# Minibinder design against a nucleotidyltransferase substrate binding protein from Pseudomonadota

Target sequence: MSELIISHLKKAILTLEEALNASLKKPEDKLYRDATIQRFEYTYELSCKMLRRYLSHFSDSPENIKVMTFPELIRAAWKQKLLKSSWNIWYSFRDARNKSNHAYEENLAKQVYVKIPKFLEEASYLYDQMEKKLQ

Starting binder sequence: SREREIRRLTLRLLRLLRELRRAHRAGDRRRQRRLVAAARRVVARLQRVSGVSATERGFDNAAAFMLNNARAFFEFIGVDPDQ

This is the structural model for those sequences.
């Protein structure tokens, strides 16, 4: 029915990386840090959305993919070799994403922020694996 | 100063996008429409004051950074970023 287009994920990853780099050059400027956390939030959500759409695109039973819990989604991705590290790492990103809802507290903001470099690495790998198959 | 005005607009946009994300997640469509309208007005003012295009070219200044951020988020929630 619809084509699967994941190029928005690539752009989100690249712009998150640029945002992080800009923020690291201005470590005391909370505007850059807070905006970088915002970009992490939607890039994480977009990663999960694109992964779910990717699995549905190739599935004989798309409705089963639609109702997958997060653990089931990540396990499926791991079995298909879409994940760079062990599937545990994506639980830590989910935790960081949940903490970002309350990142008005400085300690929580720092906990989220420190996860972003590894997230970029893992999300880039996920994108590359999905894009390779969609070509 | 112009730099202070740009700073105020970027911070306002950051706050609006946070609230818009909350409204979008909650399915609060009336609040979402109101916040989109407010965010569009701030985007337009930021573009005028900064002279920065709406393109996603740069992250070398705060205005370009935040305009790119807003565009990406509008696309994420299915709103036309060029309105």
């Amino acid at each position: 029915m619809s084509e699967l287009i994941i190029s928005h994920l690539k752009k989100a990853i690249l712009t998150l990386e640029e945002a992080l780099n800009a923020s690291l050059k201005k470590p005391e400027d909370k505007l850059y840090r807070d905006a970088t956390i915002q970009r992490f939030e939607y890039t994480y959500e977009l990663s999960c959305k694109m992964l779910r759409r990717y699995l549905s695109h190739f599935s004989d039973s798309p409705e089963n993919i639609k109702v997958m819990t997060f653990p089931e989604l990540i396990r499926a991705a791991w079995k298909q070799k879409l994940l760079k590290s062990s599937w545990n790492i994506w639980y830590s990103f989910r935790d960081a994403r949940n903490k970002s809802n309350h990142a008005y507290e400085e300690n929580l903001a720092k906990q989220v922020y420190v996860k972003i470099p590894k997230f970029l690495e893992e999300a880039s790998y996920l994108y590359d694996q999905m894009e390779k198959k969609l070509q | 100063s112009r730099e202070r005005e740009i700073r105020r607009l970027t911070l306002r946009l950051l706050r609006l996008l946070r609230e818009l994300r909350r409204a979008h997640r909650a399915g609060d469509r009336r609040r979402q429409r109101r916040l989109v309208a407010a965010a569009r007005r701030v985007v337009a003012r930021l573009q005028r004051v900064s002279g920065v295009s709406a393109t996603e070219r740069g992250f070398d200044n705060a205005a370009a950074f935040m305009l790119n951020n807003a565009r990406a988020f509008f696309e994420f929630i299915g709103v036309d970023p060029d309105q």

All structures and binding effects described here come from computation, and none has been measured in the laboratory.

## 1. Asn61→Trp

Swapping the binder's loop residue Asn61→Trp is predicted to weaken binding relative to the starting design. Both side chains only graze target Tyr32, so the large indole ring finds no new surface to cover. Binder Arg22 and Arg57 gain polar contacts elsewhere, leaving the decline unexplained.

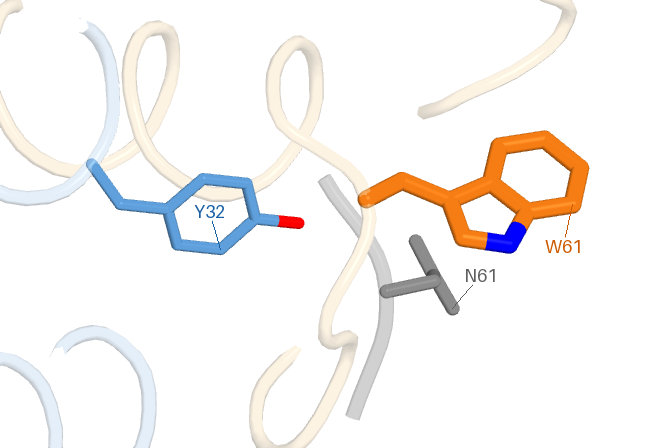
Asn61→Trp beside target Tyr32, with the old side chain gray, the new one orange and target residues blue. Dashes in these pictures mark polar contacts in a single prediction; the text goes by what most predictions agree on, which may be fewer bonds.

## 2. Arg21→Glu

In the binder's first helix, Arg21→Glu is expected to reduce affinity. Arginine lies against target Glu41 and forms a salt bridge with it. Glutamate pairs with target Arg97 instead but brings a negative charge close to Glu41, a likely source of repulsion. The starting design remains the best so far.

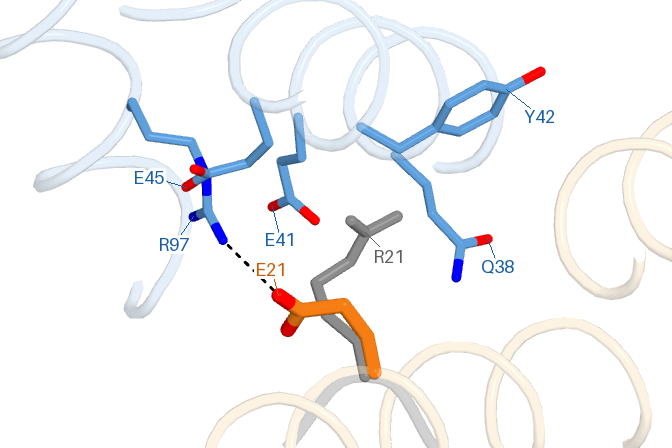
Arg21→Glu with target Glu41, Glu45 and Arg97.

## 3. Asn61→Asp

The loop swap Asn61→Asp is superior by the score and is carried forward. Aspartate adds a negative charge at nearly the same size, and it still only brushes target Tyr32. Binder Arg21 gains a hydrogen bond to target Asn101, so any benefit may be indirect.

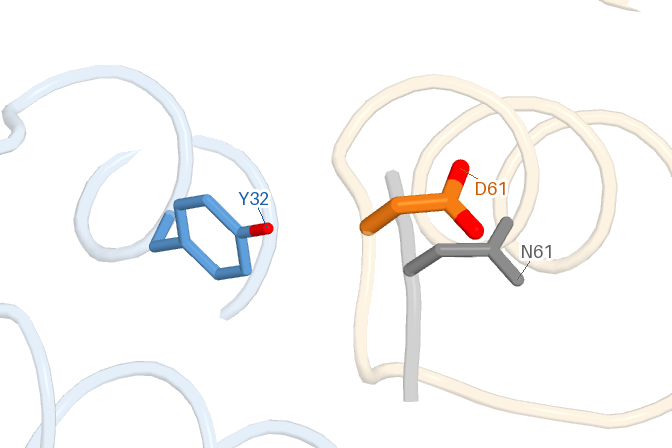
Asn61→Asp beside target Tyr32.

## 4. Leu11→Arg

Leu11→Arg, in the first helix, is inferior by the score to the best design so far. Arginine makes fuller contact with target Leu31 than leucine does, but binder Met66 loses its contact with that residue. A charged side chain may be a poor match for this nonpolar spot.

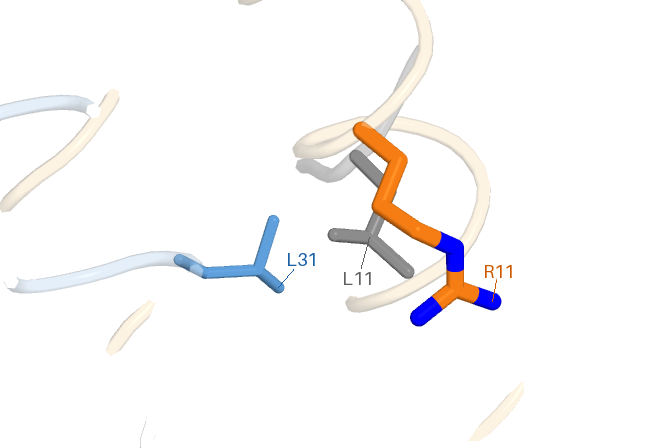
Leu11→Arg beside target Leu31.

## 5. Arg7→His

Weaker binding is predicted for Arg7→His, near the start of the first helix. Arginine forms a salt bridge with Asp29 in a target loop, whereas histidine keeps no stable contact. Being shorter and mostly neutral, histidine probably lacks the reach and charge for this pairing.

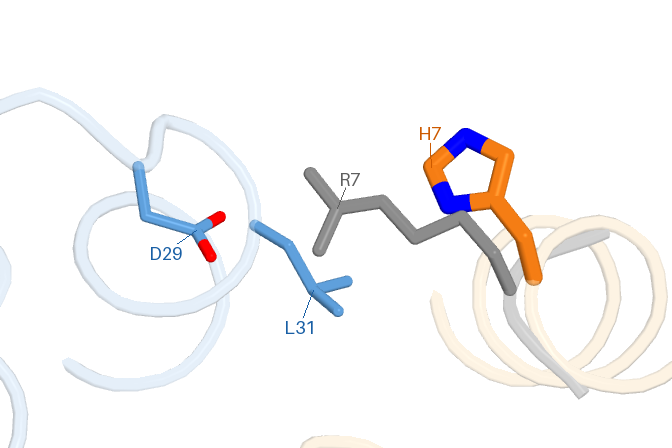
Arg7→His with target Asp29 and Leu31.

## 6. Leu14→Ala

The first-helix swap Leu14→Ala is expected to reduce affinity sharply. Leucine nestles against target Leu31, Asp34, Ala35 and Gln38, while alanine keeps only the backbone hydrogen bond to Gln38. Binder Arg21 also loses its links to target Glu45 and Asn101. Despite new contacts elsewhere, a methyl group appears too small to fill this site.

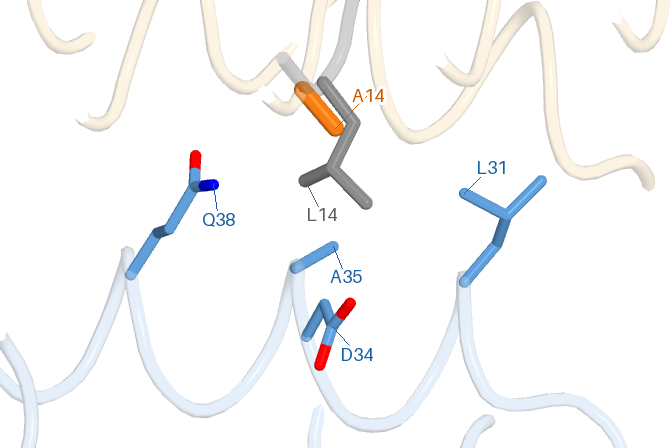
Leu14→Ala with target Leu31, Asp34, Ala35 and Gln38.

## 7. Leu14→Val

At the same position, Leu14→Val is far inferior by the score. Like alanine, valine retains the backbone hydrogen bond to target Gln38 but none of leucine's packing. Hydrophobicity alone seems insufficient: valine branches close to the backbone and probably cannot reach the surface that leucine covers.

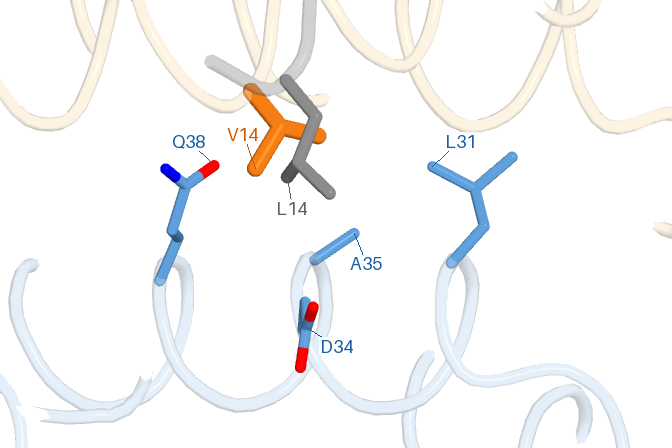
Leu14→Val with target Leu31, Asp34, Ala35 and Gln38.

## 8. Arg18→Gln

Arg18→Gln, also in the first helix, leaves predicted binding essentially unchanged and is not retained. Arginine makes only glancing contact with target Asp34, Gln38 and Tyr104, and glutamine only with Gln38. With no firm interaction at stake, the positive charge seems dispensable.

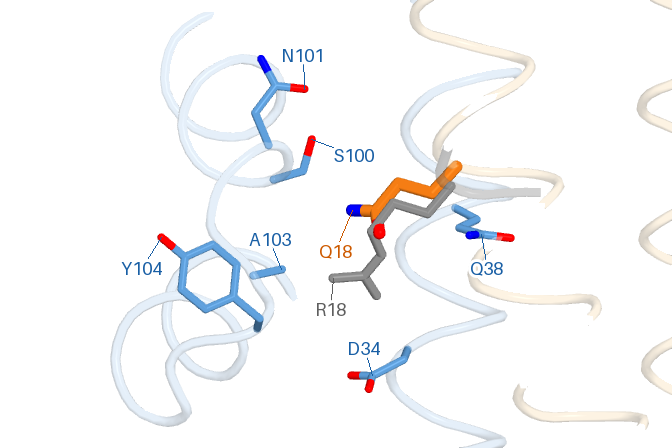
Arg18→Gln with target Asp34, Gln38 and Tyr104.

## 9. Arg21→Glu with Asp61 present

Applied to the best design so far, which now carries Asp61, Arg21→Glu is predicted to weaken binding greatly. Here arginine bridges to target Glu41 and Glu45 and hydrogen-bonds to Asn101, although it lies near the like-charged Arg97. Glutamate trades all of this for a salt bridge with Arg97, and binder Arg25 loses its pairing with Glu45. The larger penalty than in mutant 2 may reflect the richer network being broken.

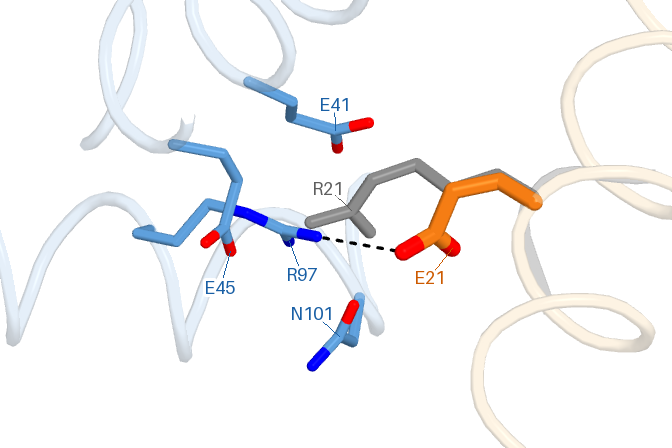
Arg21→Glu with target Glu41, Glu45, Arg97 and Asn101.

## 10. Phe59→Leu

The loop swap Phe59→Leu is about level with the best design so far by the score and is not kept. Phenylalanine rests against target Glu18, Ala19 and Arg39. Leucine keeps the Glu18 contact and adds a backbone hydrogen bond to Tyr32, while binder Asn68 gains a hydrogen bond to Arg39. These gains may offset the smaller footprint.

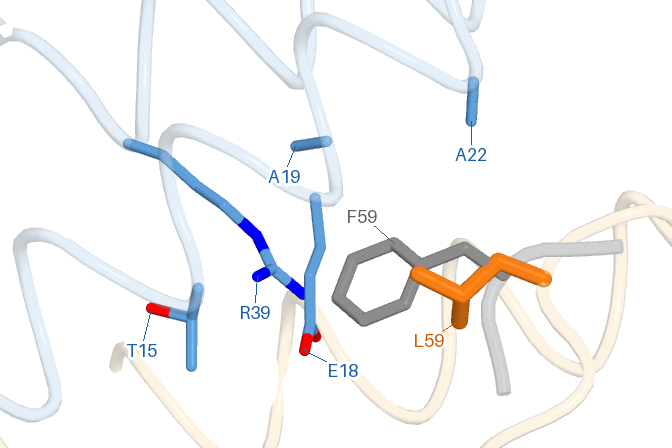
Phe59→Leu with target Glu18, Ala19 and Arg39.

## 11. Ala62→Phe

A large drop in affinity is expected from Ala62→Phe in the binder's third helix. The backbone hydrogen bond to target Tyr32 persists, and the ring adds packing against Leu31 and Tyr32. However, binder Asp60, Met66 and Asn68 lose contacts with target Lys26, Leu31 and Arg39, respectively. The added bulk probably pushes neighboring parts of the binder out of place.

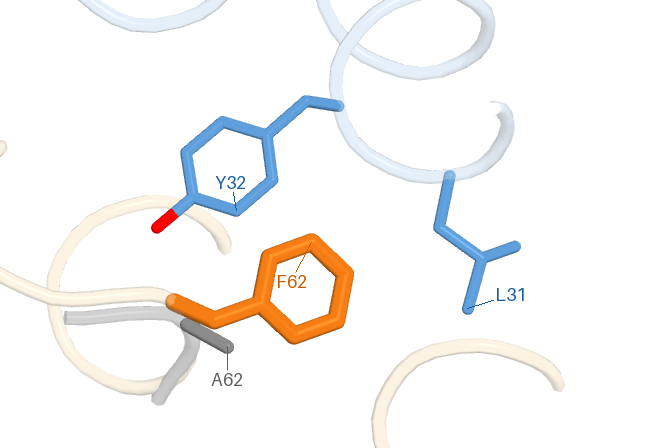
Ala62→Phe with target Leu31 and Tyr32.

## 12. Asp61→Ile

Asp61→Ile, in the loop, is far inferior by the score. Aspartate only skims target Tyr32, yet the isoleucine mutant cannot be placed reliably on the target, so its contacts are unknown. Together with the tryptophan result, this suggests that the loop prefers a small polar residue, perhaps to maintain its own shape.

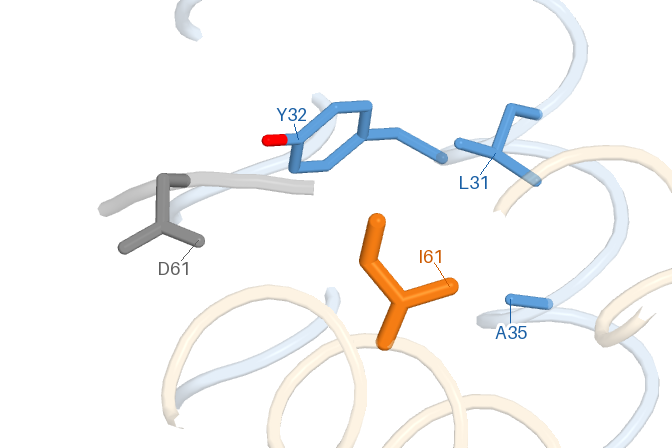
Asp61→Ile, overlaid on the earlier design's pose, with target Leu31, Tyr32 and Ala35.

## 13. Asn69→Arg

In the third helix, Asn69→Arg is predicted to weaken binding severely. Asparagine hydrogen-bonds to target Gln38 and Arg39 and sits snugly against the latter. The mutant yields no dependable bound arrangement. A long, positive side chain would plausibly crowd this site and repel Arg39.

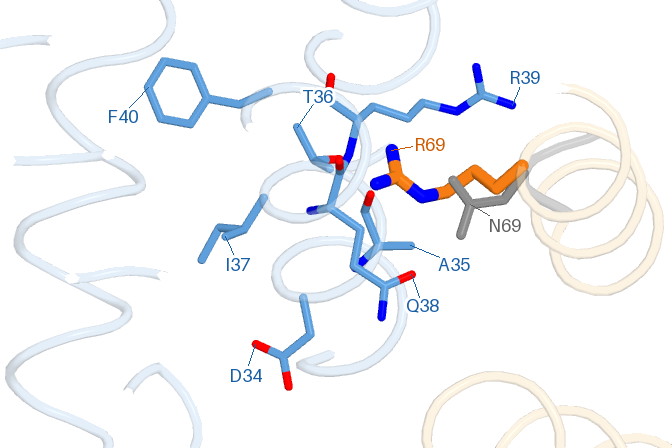
Asn69→Arg, overlaid on the earlier design's pose, with target Ala35, Gln38 and Arg39.

## 14. Phe73→Gly

Phe73→Gly, further along the third helix, is expected to enhance affinity and joins Asp61 in the best design so far. Phenylalanine touches target Tyr42 in the starting design but has no consistent contact once Asp61 is present, and glycine only grazes Tyr42. A hydrogen bond to target Arg39 passes from binder Asn69 to Asn68. Removing the ring may let the helix settle, though glycine usually destabilizes helices and the contacts offer no clear explanation.

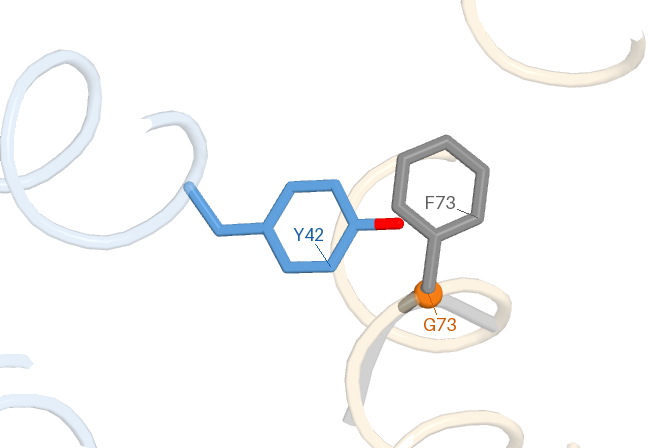
Phe73→Gly beside target Tyr42.

## 15. Leu14→Arg

By the score, Leu14→Arg in the first helix is far inferior to the best design so far. Arginine forms a salt bridge with target Asp34 but gives up leucine's contacts with Leu31, Ala35 and Gln38, and third-helix contacts rearrange. As with alanine and valine, the likely cost is the loss of leucine's close fit, which the charge pair does not repay.

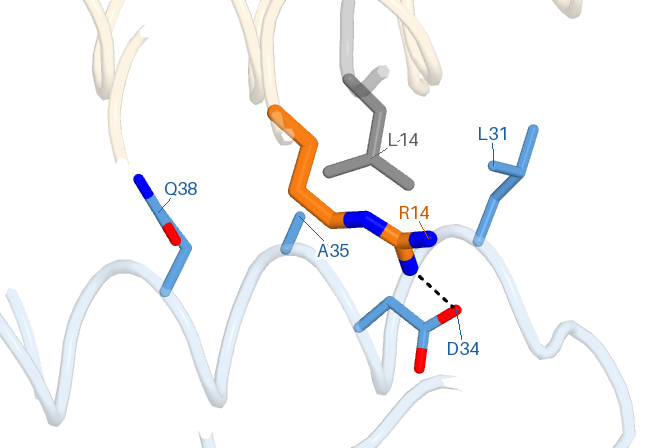
Leu14→Arg with target Leu31, Asp34, Ala35 and Gln38.

## 16. Phe76→Ala

The third-helix swap Phe76→Ala is predicted to weaken binding substantially. Phenylalanine spans target Tyr42 and Glu45, whereas alanine reaches only Tyr42, and binder Arg21 no longer lies against target Glu41. New polar contacts from binder Arg18 and Asn69 do not compensate. Unlike the ring at position 73, this one appears to provide important surface coverage.

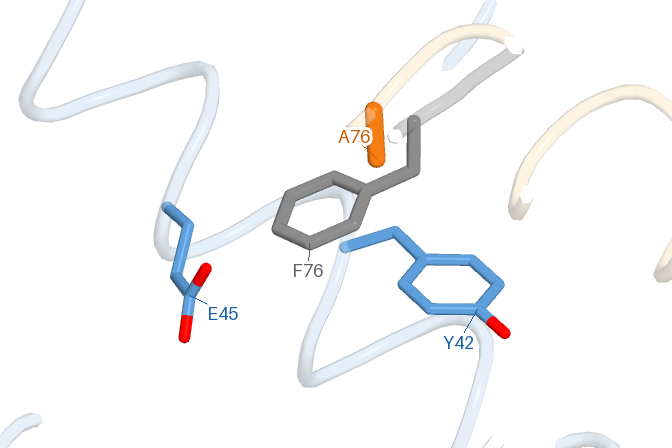
Phe76→Ala with target Tyr42 and Glu45.

## 17. Thr10→Arg

Thr10→Arg, in the first helix, is predicted to strengthen binding and is carried forward. Arginine preserves threonine's contact with target Leu31 and adds a salt bridge to Asp29. Elsewhere, binder Phe59 gains contact with target Arg39, while Met66 leaves Leu31. Arginine probably suits this spot because its aliphatic stem can cover the leucine while its charged tip reaches the aspartate.

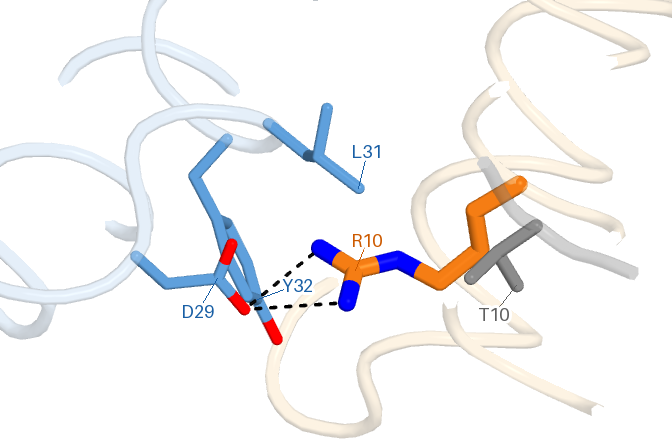
Thr10→Arg with target Asp29, Leu31 and Tyr32.

## 18. Phe65→Tyr

Reduced affinity is expected for Phe65→Tyr in the third helix. Both rings fit against target Ala19, Ala22, Tyr32 and Ala35, and tyrosine adds hydrogen bonds involving Ala19, Tyr32 and Thr36. However, binder Arg21 loses its packing with target Glu41 and its hydrogen bond to Asn101, and binder Arg25 approaches the like-charged target Arg97. Accommodating the hydroxyl in this largely nonpolar pocket may shift the binder unfavorably.

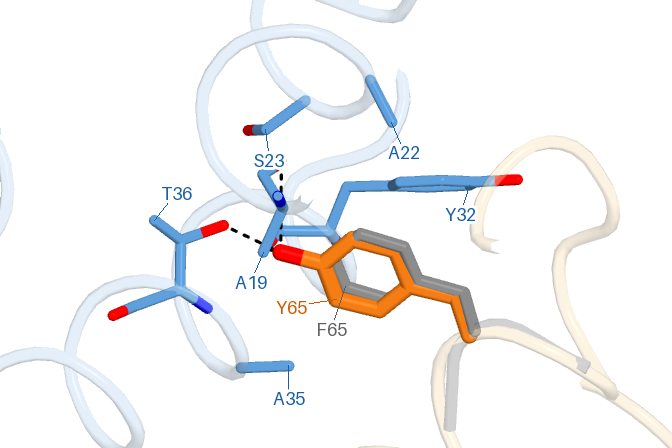
Phe65→Tyr with target Ala19, Ala22, Tyr32, Ala35 and Thr36.

## Final design and what the target favors

The best design overall is mutant 17, which combines Asn61→Asp, Phe73→Gly and Thr10→Arg. It is far superior to the starting design by the score, and its interface is predicted with confidence.

Final binder sequence: SREREIRRLRLRLLRLLRELRRAHRAGDRRRQRRLVAAARRVVARLQRVSGVSATERGFDDAAAFMLNNARAGFEFIGVDPDQ

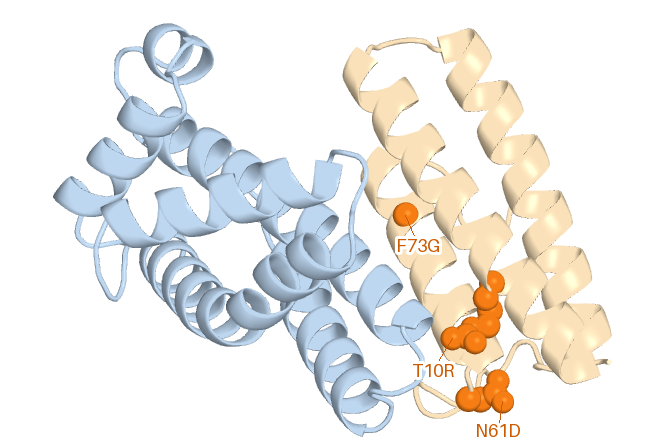
The final complex, with the target pale blue, the binder pale orange and the side chains that differ from the start shown as orange spheres.

The predictions favor well-fitted hydrophobic side chains on the binder: Leu14 against target Asp34, Ala35 and Gln38, Phe65 in the pocket beside Tyr32, and Phe76 over Tyr42 and Glu45. They also favor arginine facing acidic patches, with binder Arg21 at target Glu41 and Glu45, and Arg10 at Asp29. Near target Leu31, binder Arg7 is preferred to histidine and Leu11 to arginine.

Compact residues are favored elsewhere on the binder: Asp61 in the loop, Ala62 against target Tyr32, Asn69 beside target Gln38, and Gly73. Binder positions 18 and 59 tolerate glutamine and leucine, respectively.

The predictions argue against shortening or charging Leu14, trimming Phe76, reversing the charge of Arg21 and adding a hydroxyl to Phe65. They also disfavor large or hydrophobic residues at 61, bulk at 62 and arginine at 69. A new contact tends to be a poor trade when it displaces those already holding the modelled interface together.